# Mutating a nanobody against a Nocardia anti-sigma factor antagonist

The target is an anti-sigma factor antagonist from Nocardia.

Target sequence: MGYEGHSGCTADVIAVGGFVVVAAAGEVDSHTAPRLDAAVQQAVTRQPEQLIVDLSAVEFFDSSGMNVLVRALRQAGRVLVVAARPVRRVVEVTGLSTVFTLFDDIDAAVADAATHTNG

Starting nanobody, numbered sequentially: QVQLQESGGGLVQAGGSLRLSCAASGRTSSINAMGWFRQAPGKEREFVATVLLIADLTVYADFVKGRFTLSRDNAKNMVYLQMNSLKPEDTAVYYCGAFRFLSYYGHDLLTFYWGQGTQVTVSS

In silico complex, binder last:
């Protein structure tokens, strides 16, 4: 709900491999970032030790989207981010890759989450 | 179109403190994050601390371990790095960085602005 045809963003909370995943698609900007944030807040109510945010279908991502990810860090133990290389590169060059765990695909993120669940 | 000027570096004994300042000027309204990076001779530039300006959220590299504190004055477009309990390993040129970032349909629209750096030397 909330498609406007020009800058649509979808964000859903799902489970993959027993882990909480926020799956987003489309464009994340100042107008649409609240939709991503709402999904993250919904996911956080489940008190996950690790939260996966899958941005692999996101085609636009600015500082509004980054702020949502950083807010998620304050509320979840580990935040694992799945992003295509262009988005991933933004996170890496800003130094924020030291606080997010980045992955190329959801399967890699889930595999990593499984190895850290016993800590 | 964004200029960064660092100050506050110098020579200090191990265990001492320094406060670095970075002033941003020019077209600063589009800057999403500011931070500190450092580069020791023969090493690559490494992340020290970054603040996301809208969220006012600060992140630190693991080696900081509570010894450094990043703060800022939004009205003046200033970012500071208070460095306590300095070690010889902290010796480096410290650079202020400012970042504008977007990603659009597979294109990176990432712009970095760097200062000229300020030398921090910690003697044992």
């Amino acid at each position: 709900m909330g498609y406007e045809g020009h800058s649509g963003c979808t964000a859903d909370v799902i489970a993959v491999g027993g882990f909480v995943v926020v799956a987003a698609a489309g464009e994340v900007d100042s107008h649409t970032a609240p939709r991503l944030d709402a999904a993250v807040q919904q996911a956080v109510t489940r008190q996950p030790e690790q939260l996966i945010v899958d941005l692999s279908a996101v085609e636009f991502f600015d500082s509004s989207g980054m702020n949502v990810l950083v807010r998620a860090l304050r509320q979840a133990g580990r935040v694992l981010v799945v992003a295509a290389r262009p988005v991933r590169r933004v996170v890496e060059v800003t130094g924020l890759s030291t606080v997010f765990t980045l992955f190329d695909d959801i399967d890699a993120a889930v595999a990593d989450a499984a190895t850290h669940t016993n800590g | 179109q964004v200029q960064l000027q660092e100050s506050g570096g110098g020579l200090v004994q191990a265990g001492g403190s320094l406060r670095l300042s970075c002033a941003a000027s020019g077209r600063t309204s589009s800057i999403n994050a500011m931070g500190w990076f450092r580069q020791a001779p023969g090493k690559e530039r490494e992340f020290v601390a970054t603040v996301l300006l809208i969220a006012d959220l600060t992140v630190y590299a693991d080696f900081v371990k509570g010894r450094f504190t990043l703060s800022r004055d939004n009205a003046k477009n200033m970012v500071y790095l208070q460095m306590n309990s300095l070690k010889p390993e902290d010796t480096a040129v410290y650079y202020c960085g400012a970042f504008r970032f977007l990603s659009y349909y597979g294109h990176d629209l990432l712009t970095f602005y760097w200062g000229q750096g300020t030398q921090v030397t910690v003697s044992s």

Every structure and every verdict on binding here comes from prediction rather than measurement.

## 1. F99I/F101L

Replacing two CDR3 phenylalanines with aliphatic residues, F99I/F101L, gives a variant predicted to bind worse than the starting nanobody. Neither molecule is placed reliably on the target, so contacts cannot explain the difference. The starting sequence remains the template, the best design so far and the basis of the next variant.

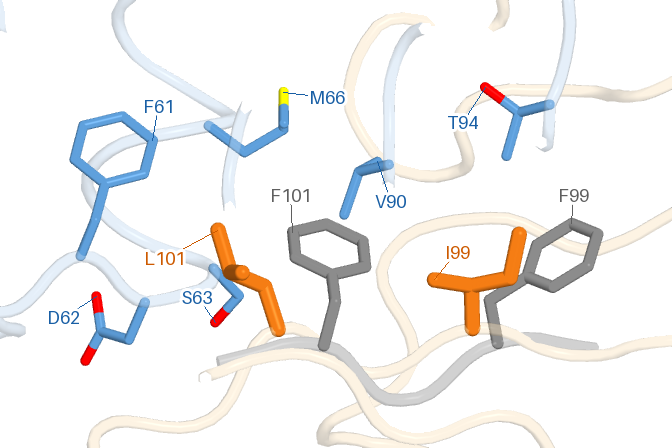
F99I and F101L near target Ser63, Met66 and Val90, with old side chains gray, new ones orange and target residues blue. Dashes in these pictures mark polar contacts in a single prediction; the text goes by what most predictions agree on, which may be fewer bonds.

## 2. L52T/F99L/L102W

L52T in CDR2, combined with F99L/L102W in CDR3, is predicted to bind worse. The smaller side chains at 52 and 99 and the bulky indole at 102 still yield no dependable binding mode to interpret, and the mutations are dropped.

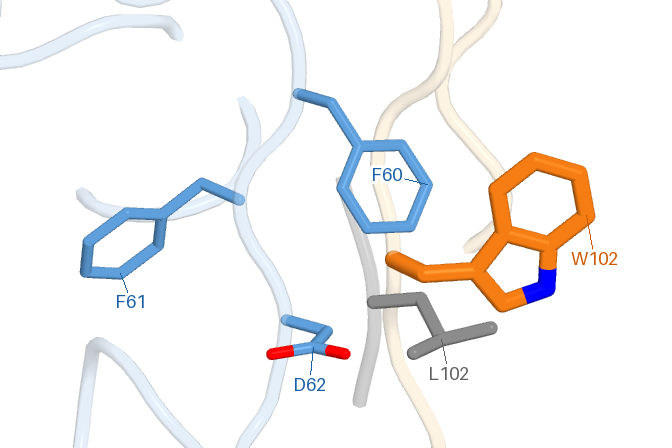
L102W beside target Phe60, Phe61 and Asp62.

## 3. Y104R/Y105H

With Y104R/Y105H in CDR3, the nanobody is predicted to bind better, and this variant becomes the template. A well-defined complex now emerges. Binder His105 rests against target Glu27 and hydrogen-bonds to it, while Arg104 grazes target Glu27 and Phe60. A cation and a compact hydrogen-bond donor plausibly suit this acidic loop residue better than two tyrosines, though neither mutation can be credited alone.

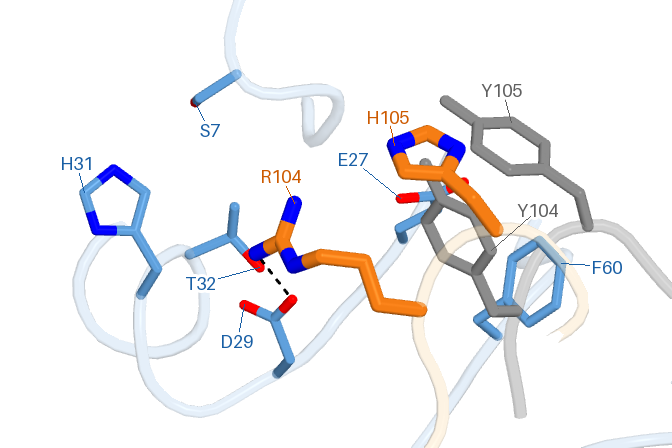
Y104R/Y105H near target Glu27 and Phe60, with the old binder overlaid on the new pose.

## 4. T50Y/F101L/L110F

The variant T50Y/F101L/L110F is predicted to bind far worse. In the template, which is kept, CDR2 Thr50 hydrogen-bonds to the backbone of target Thr94, and CDR3 Phe101 and Leu110 cover target Val90 and Val93, respectively. The variant loses any reliable placement. Tyrosine may be too large for the threonine's site, but the three effects cannot be separated.

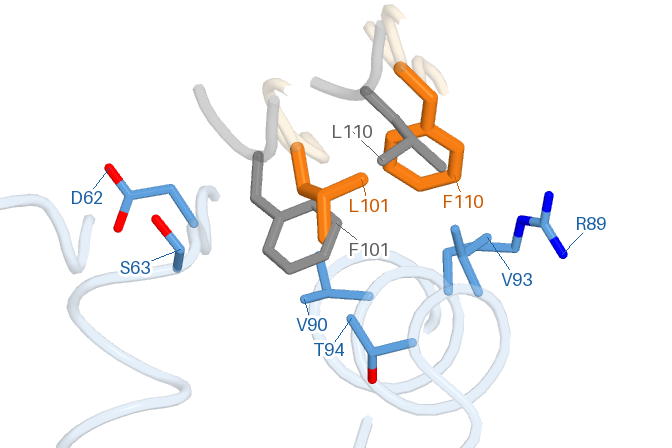
F101L and L110F near target Ser63, Val90 and Val93.

## 5. I54D/L102S

Two hydrophobic residues turn polar in I54D/L102S, and the result is predicted to bind better. In CDR2, Asp54 only brushes target Asn67, as isoleucine did. In CDR3, Leu102 made marginal contact with target Asp62, whereas Ser102 settles against both Phe60 and Asp62. The smaller residue may let the loop approach this target strand. Both mutations are carried forward.

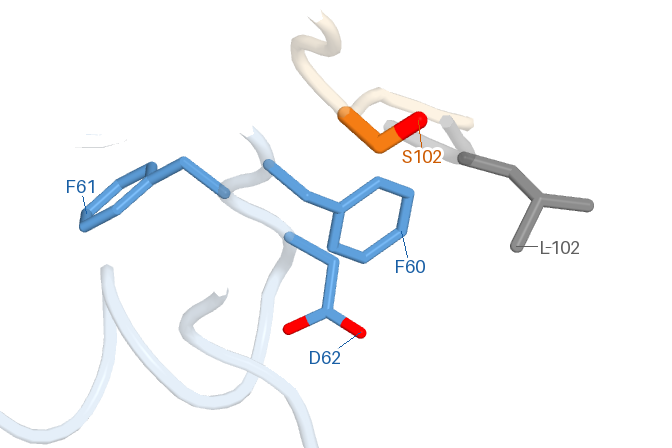
L102S beside target Phe60, Phe61 and Asp62, with the old binder overlaid on the new pose.

## 6. S103D/R104L/H107F

The CDR3 variant S103D/R104L/H107F is predicted to bind worse and is set aside. In the current template, Ser103 forms a main-chain hydrogen bond with target Phe61, and Arg104 a salt bridge with target Glu27. Their replacements lose these bonds and merely skim target Phe60. Phe107 gives up histidine's faint contact with target Pro86. Lost strand pairing and charge complementarity are likely causes.

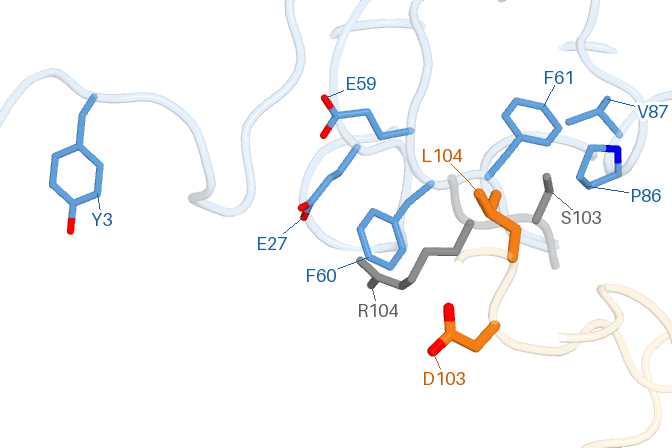
S103D and R104L near target Glu27, Phe60 and Phe61.

## 7. R104V/D108L

When R104V/D108L removes two charges from CDR3, the nanobody is predicted to bind far worse. Val104 still touches target Phe60 and Leu108 finds target Val90, but the respective salt bridges to target Glu27 and Arg89 disappear. Nonpolar contact apparently fails to compensate, and the template stands.

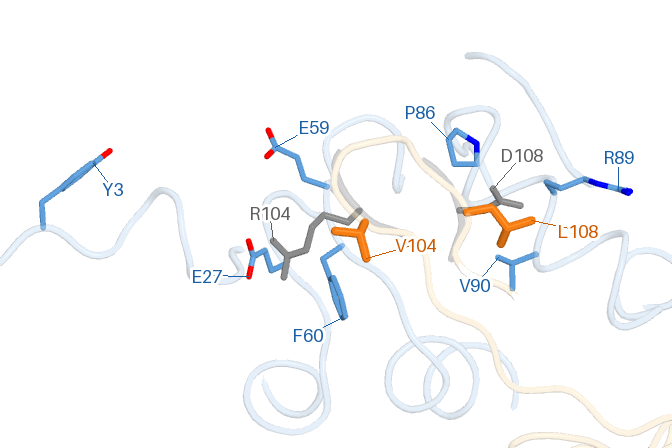
R104V/D108L among target Glu27, Phe60, Arg89 and Val90.

## 8. F101L

On its own, F101L is predicted to bind better, and it joins the template. Binder Phe101 lay against target Ser63, Met66 and Val90. Leucine exchanges the Met66 contact for Thr94 and adds a main-chain hydrogen bond with Ser63, suggesting that a smaller hydrophobe lets the backbone seat more closely. The losses in variants 1 and 4 therefore probably reflect the accompanying mutations or the different templates.

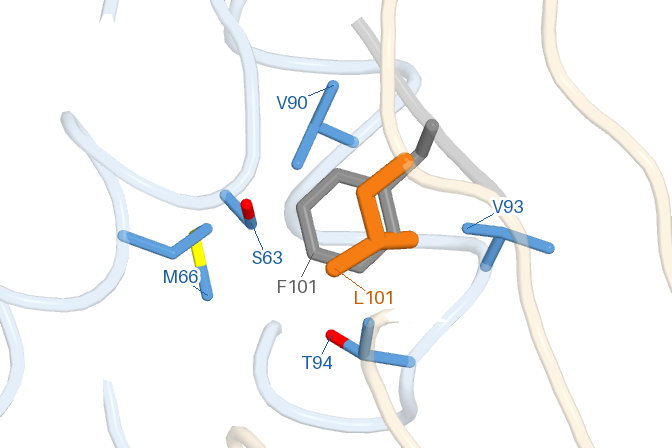
F101L among target Ser63, Met66, Val90 and Thr94.

## 9. T58F/F112W

T58F/F112W, which enlarges a residue in each of CDR2 and CDR3, is predicted to bind far worse and is discarded. Binder Thr58 hydrogen-bonds through its backbone to target Arg74, but Phe58 has no lasting contact. Trp112 keeps phenylalanine's contact with target Val93, yet nearby Leu110 parts from target Arg89. The extra bulk may displace both loops.

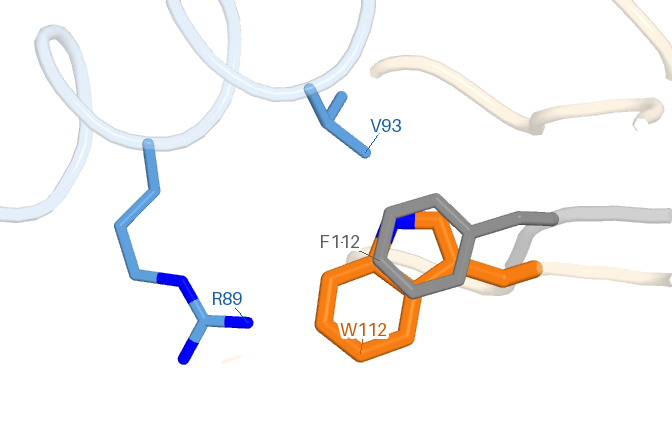
F112W beside target Arg89 and Val93.

## 10. A55G/L110P

The nanobody carrying A55G/L110P is predicted to bind better and becomes the template. In CDR2, Ala55 simply touched target Asn67, whereas Gly55 forms a backbone hydrogen bond to it. In CDR3, Pro110 retains leucine's contacts with target Arg89 and Val93 and adds Val90. Binder Asn32 and Asp54 gain hydrogen bonds to target Ser63, although Asp108 loses its salt bridge. Glycine's freedom and proline's compact ring may together improve the fit to the target helices.

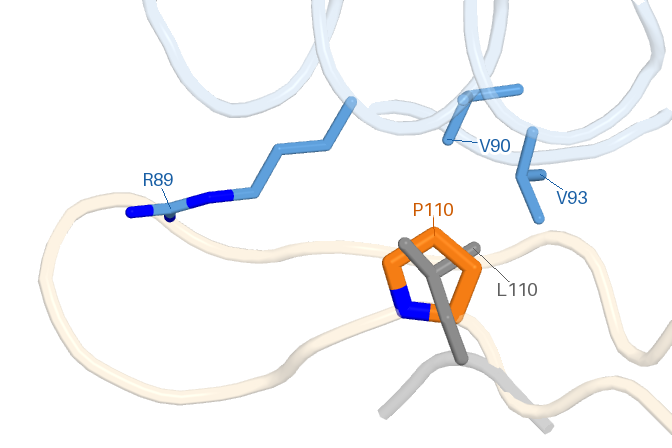
L110P against target Arg89, Val90 and Val93.

## 11. S103Y/P110L

Adding a tyrosine and restoring a leucine in CDR3, S103Y/P110L, produces a variant predicted to bind far worse. Tyr103 keeps the main-chain bond to target Phe61 and spreads onto Glu59, Phe60 and Val87. Leu110 touches the same residues as proline, and the binder's Asp108 salt bridge returns. However, Gly55 loses its bond to target Asn67, while Phe99 and His105 leave target Val93 and Pro86. Local gains seem to cost fit elsewhere, and neither mutation is kept.

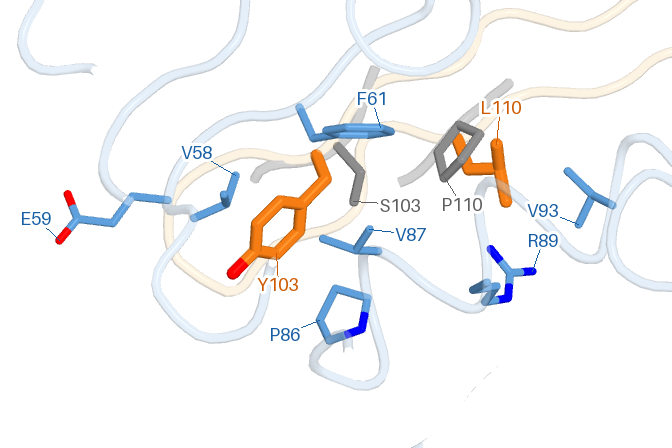
S103Y/P110L near target Glu59, Phe61, Pro86 and Val93.

## 12. L101R/R104Q

L101R/R104Q moves a positive charge along CDR3 and is predicted to bind far worse. Arg101 abandons leucine's contacts with target Val90 and Thr94 for Ser30. Gln104 replaces the salt bridge to target Glu27 with a backbone hydrogen bond to Asp29. The whole nanobody shifts, breaking CDR2 hydrogen bonds to target Ser63 and Asn67. The charge probably fits better beside the glutamate, where the template keeps it.

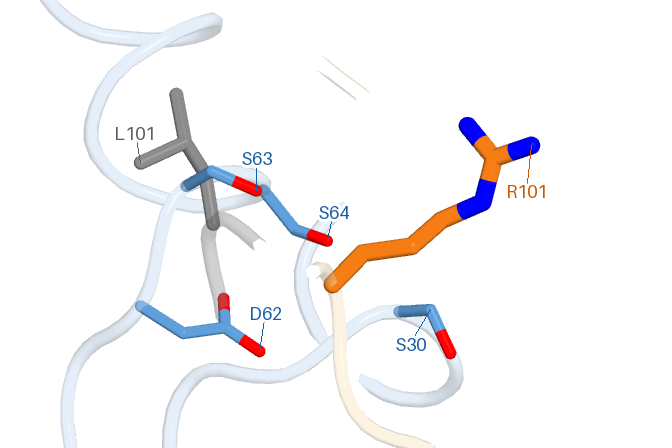
L101R near target Ser30, Asp62 and Ser63, with the old binder overlaid on the new pose.

## 13. F99I/L101S/R104L

With F99I/L101S/R104L in CDR3, the nanobody is predicted to bind far worse, leaving the template unchanged. No credible binding mode survives. Binder Phe99 and Leu101 had covered target Val93, Val90 and Thr94, and Arg104 had paired with target Glu27, so the mutations presumably weaken hydrophobic and electrostatic anchoring at once.

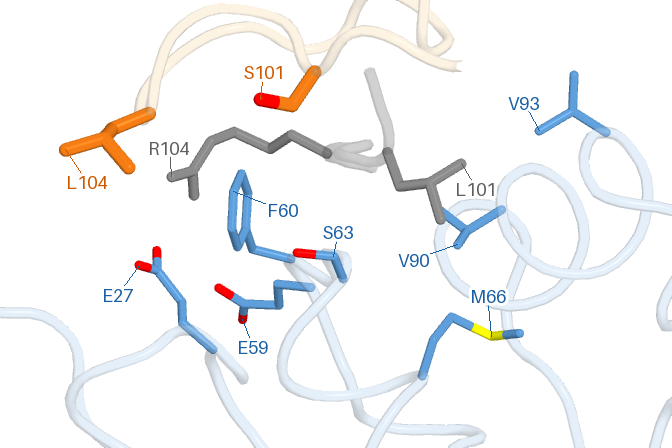
L101S and R104L near target Glu27, Ser63 and Val90, with the variant overlaid on the template's pose.

## 14. L109P/T111E/F112A

At the end of CDR3, L109P/T111E/F112A is predicted to bind better, and all three mutations are adopted. Pro109 touches target Arg89 as leucine did, position 111 still has no stable partner, and Ala112 retains only a trace of phenylalanine's contact with target Val93. Binder Asn32 also loses its hydrogen bond to target Ser63. These contacts do not explain the gain, though proline might favor the bound loop shape.

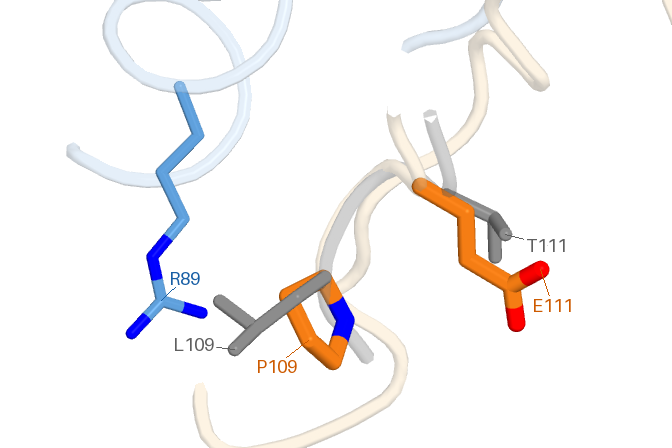
L109P and T111E shown with target Arg89.

## 15. L52D/D54Y

The CDR2 pair L52D/D54Y is predicted to bind far worse and is not retained. Binder Leu52 lies across Met66, Asn67 and Val70 on a target helix. Asp52 instead hydrogen-bonds to target Ser63 and Ser64, while Tyr54 loses aspartate's bond to Ser63 and finds no regular partner. Binder Thr50 and Gly55 lose their hydrogen bonds too. Uncovering the hydrophobic helix face is a plausible contributor.

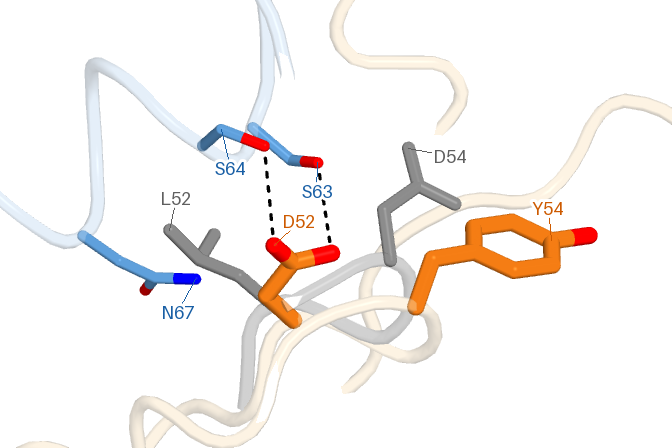
L52D/D54Y near target Ser63, Ser64 and Asn67, with the old binder overlaid on the new pose.

## 16. N32Y/T58Y

Tyrosines enter CDR1 and CDR2 in N32Y/T58Y, which is predicted to bind worse. Tyr58 preserves the backbone bond to target Arg74. Tyr32 keeps asparagine's contact with target Ser63 and extends to Val90 and Thr94, hydrogen-bonding to the Val90 backbone. Yet binder Asp54 and Leu101 lose their bonds to target Ser63, and Gly55 its bond to Asn67, perhaps through crowding. The template stays.

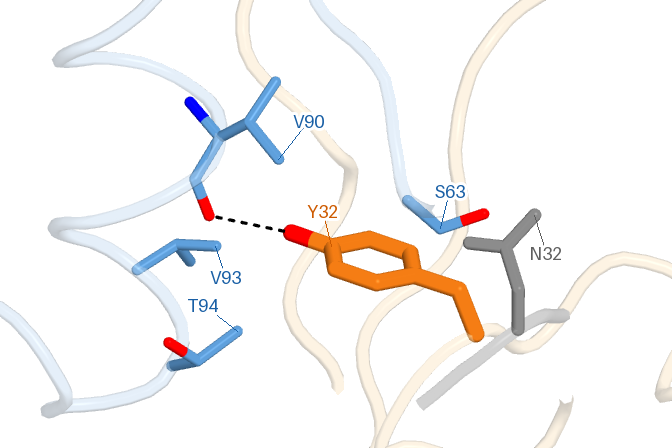
N32Y among target Ser63, Val90, Val93 and Thr94.

## The resulting design

Variant 14 is the best overall and is predicted to bind far better than the starting nanobody. It carries I54D/A55G/F101L/L102S/Y104R/Y105H/L109P/L110P/T111E/F112A.

Final sequence: QVQLQESGGGLVQAGGSLRLSCAASGRTSSINAMGWFRQAPGKEREFVATVLLDGDLTVYADFVKGRFTLSRDNAKNMVYLQMNSLKPEDTAVYYCGAFRLSSRHGHDPPEAYWGQGTQVTVSS

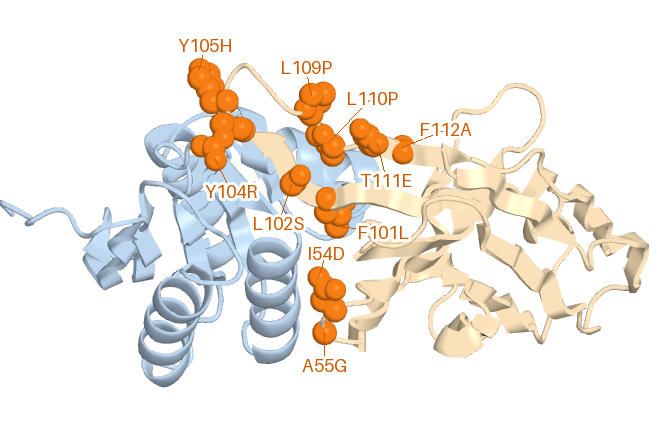
The final complex, with the target pale blue, the binder pale orange and side chains that differ from the start as orange spheres.

## What the target wants from a binder

Along target Glu59 to Asp62, the predictions favor small residues at binder 102 and 103, with main-chain hydrogen bonds from Ser103 and His105. Binder Arg104 complements target Glu27. Every variant replacing it is predicted to bind worse, although each also carries other mutations.

On the target helices, they favor moderately sized hydrophobes: Leu101 against target Val90 and Thr94, Leu52 against Met66 and Val70, and prolines at 109 and 110 beside Arg89. Binder Leu57, Val59 and Phe99, with framework Phe37 and Phe47, extend this nonpolar surface. In CDR2, Thr50, Asp54, Gly55 and Thr58 supply hydrogen bonds to target Thr94, Ser63, Asn67 and Arg74, respectively.

The predictions disfavor combinations that put polar or charged residues at binder 52 or 101, or aromatic rings in place of the small residues at 32, 50, 54, 58 or 103. They generally favor compact side chains that preserve the surrounding hydrogen bonds, even where a larger one would touch more of the target.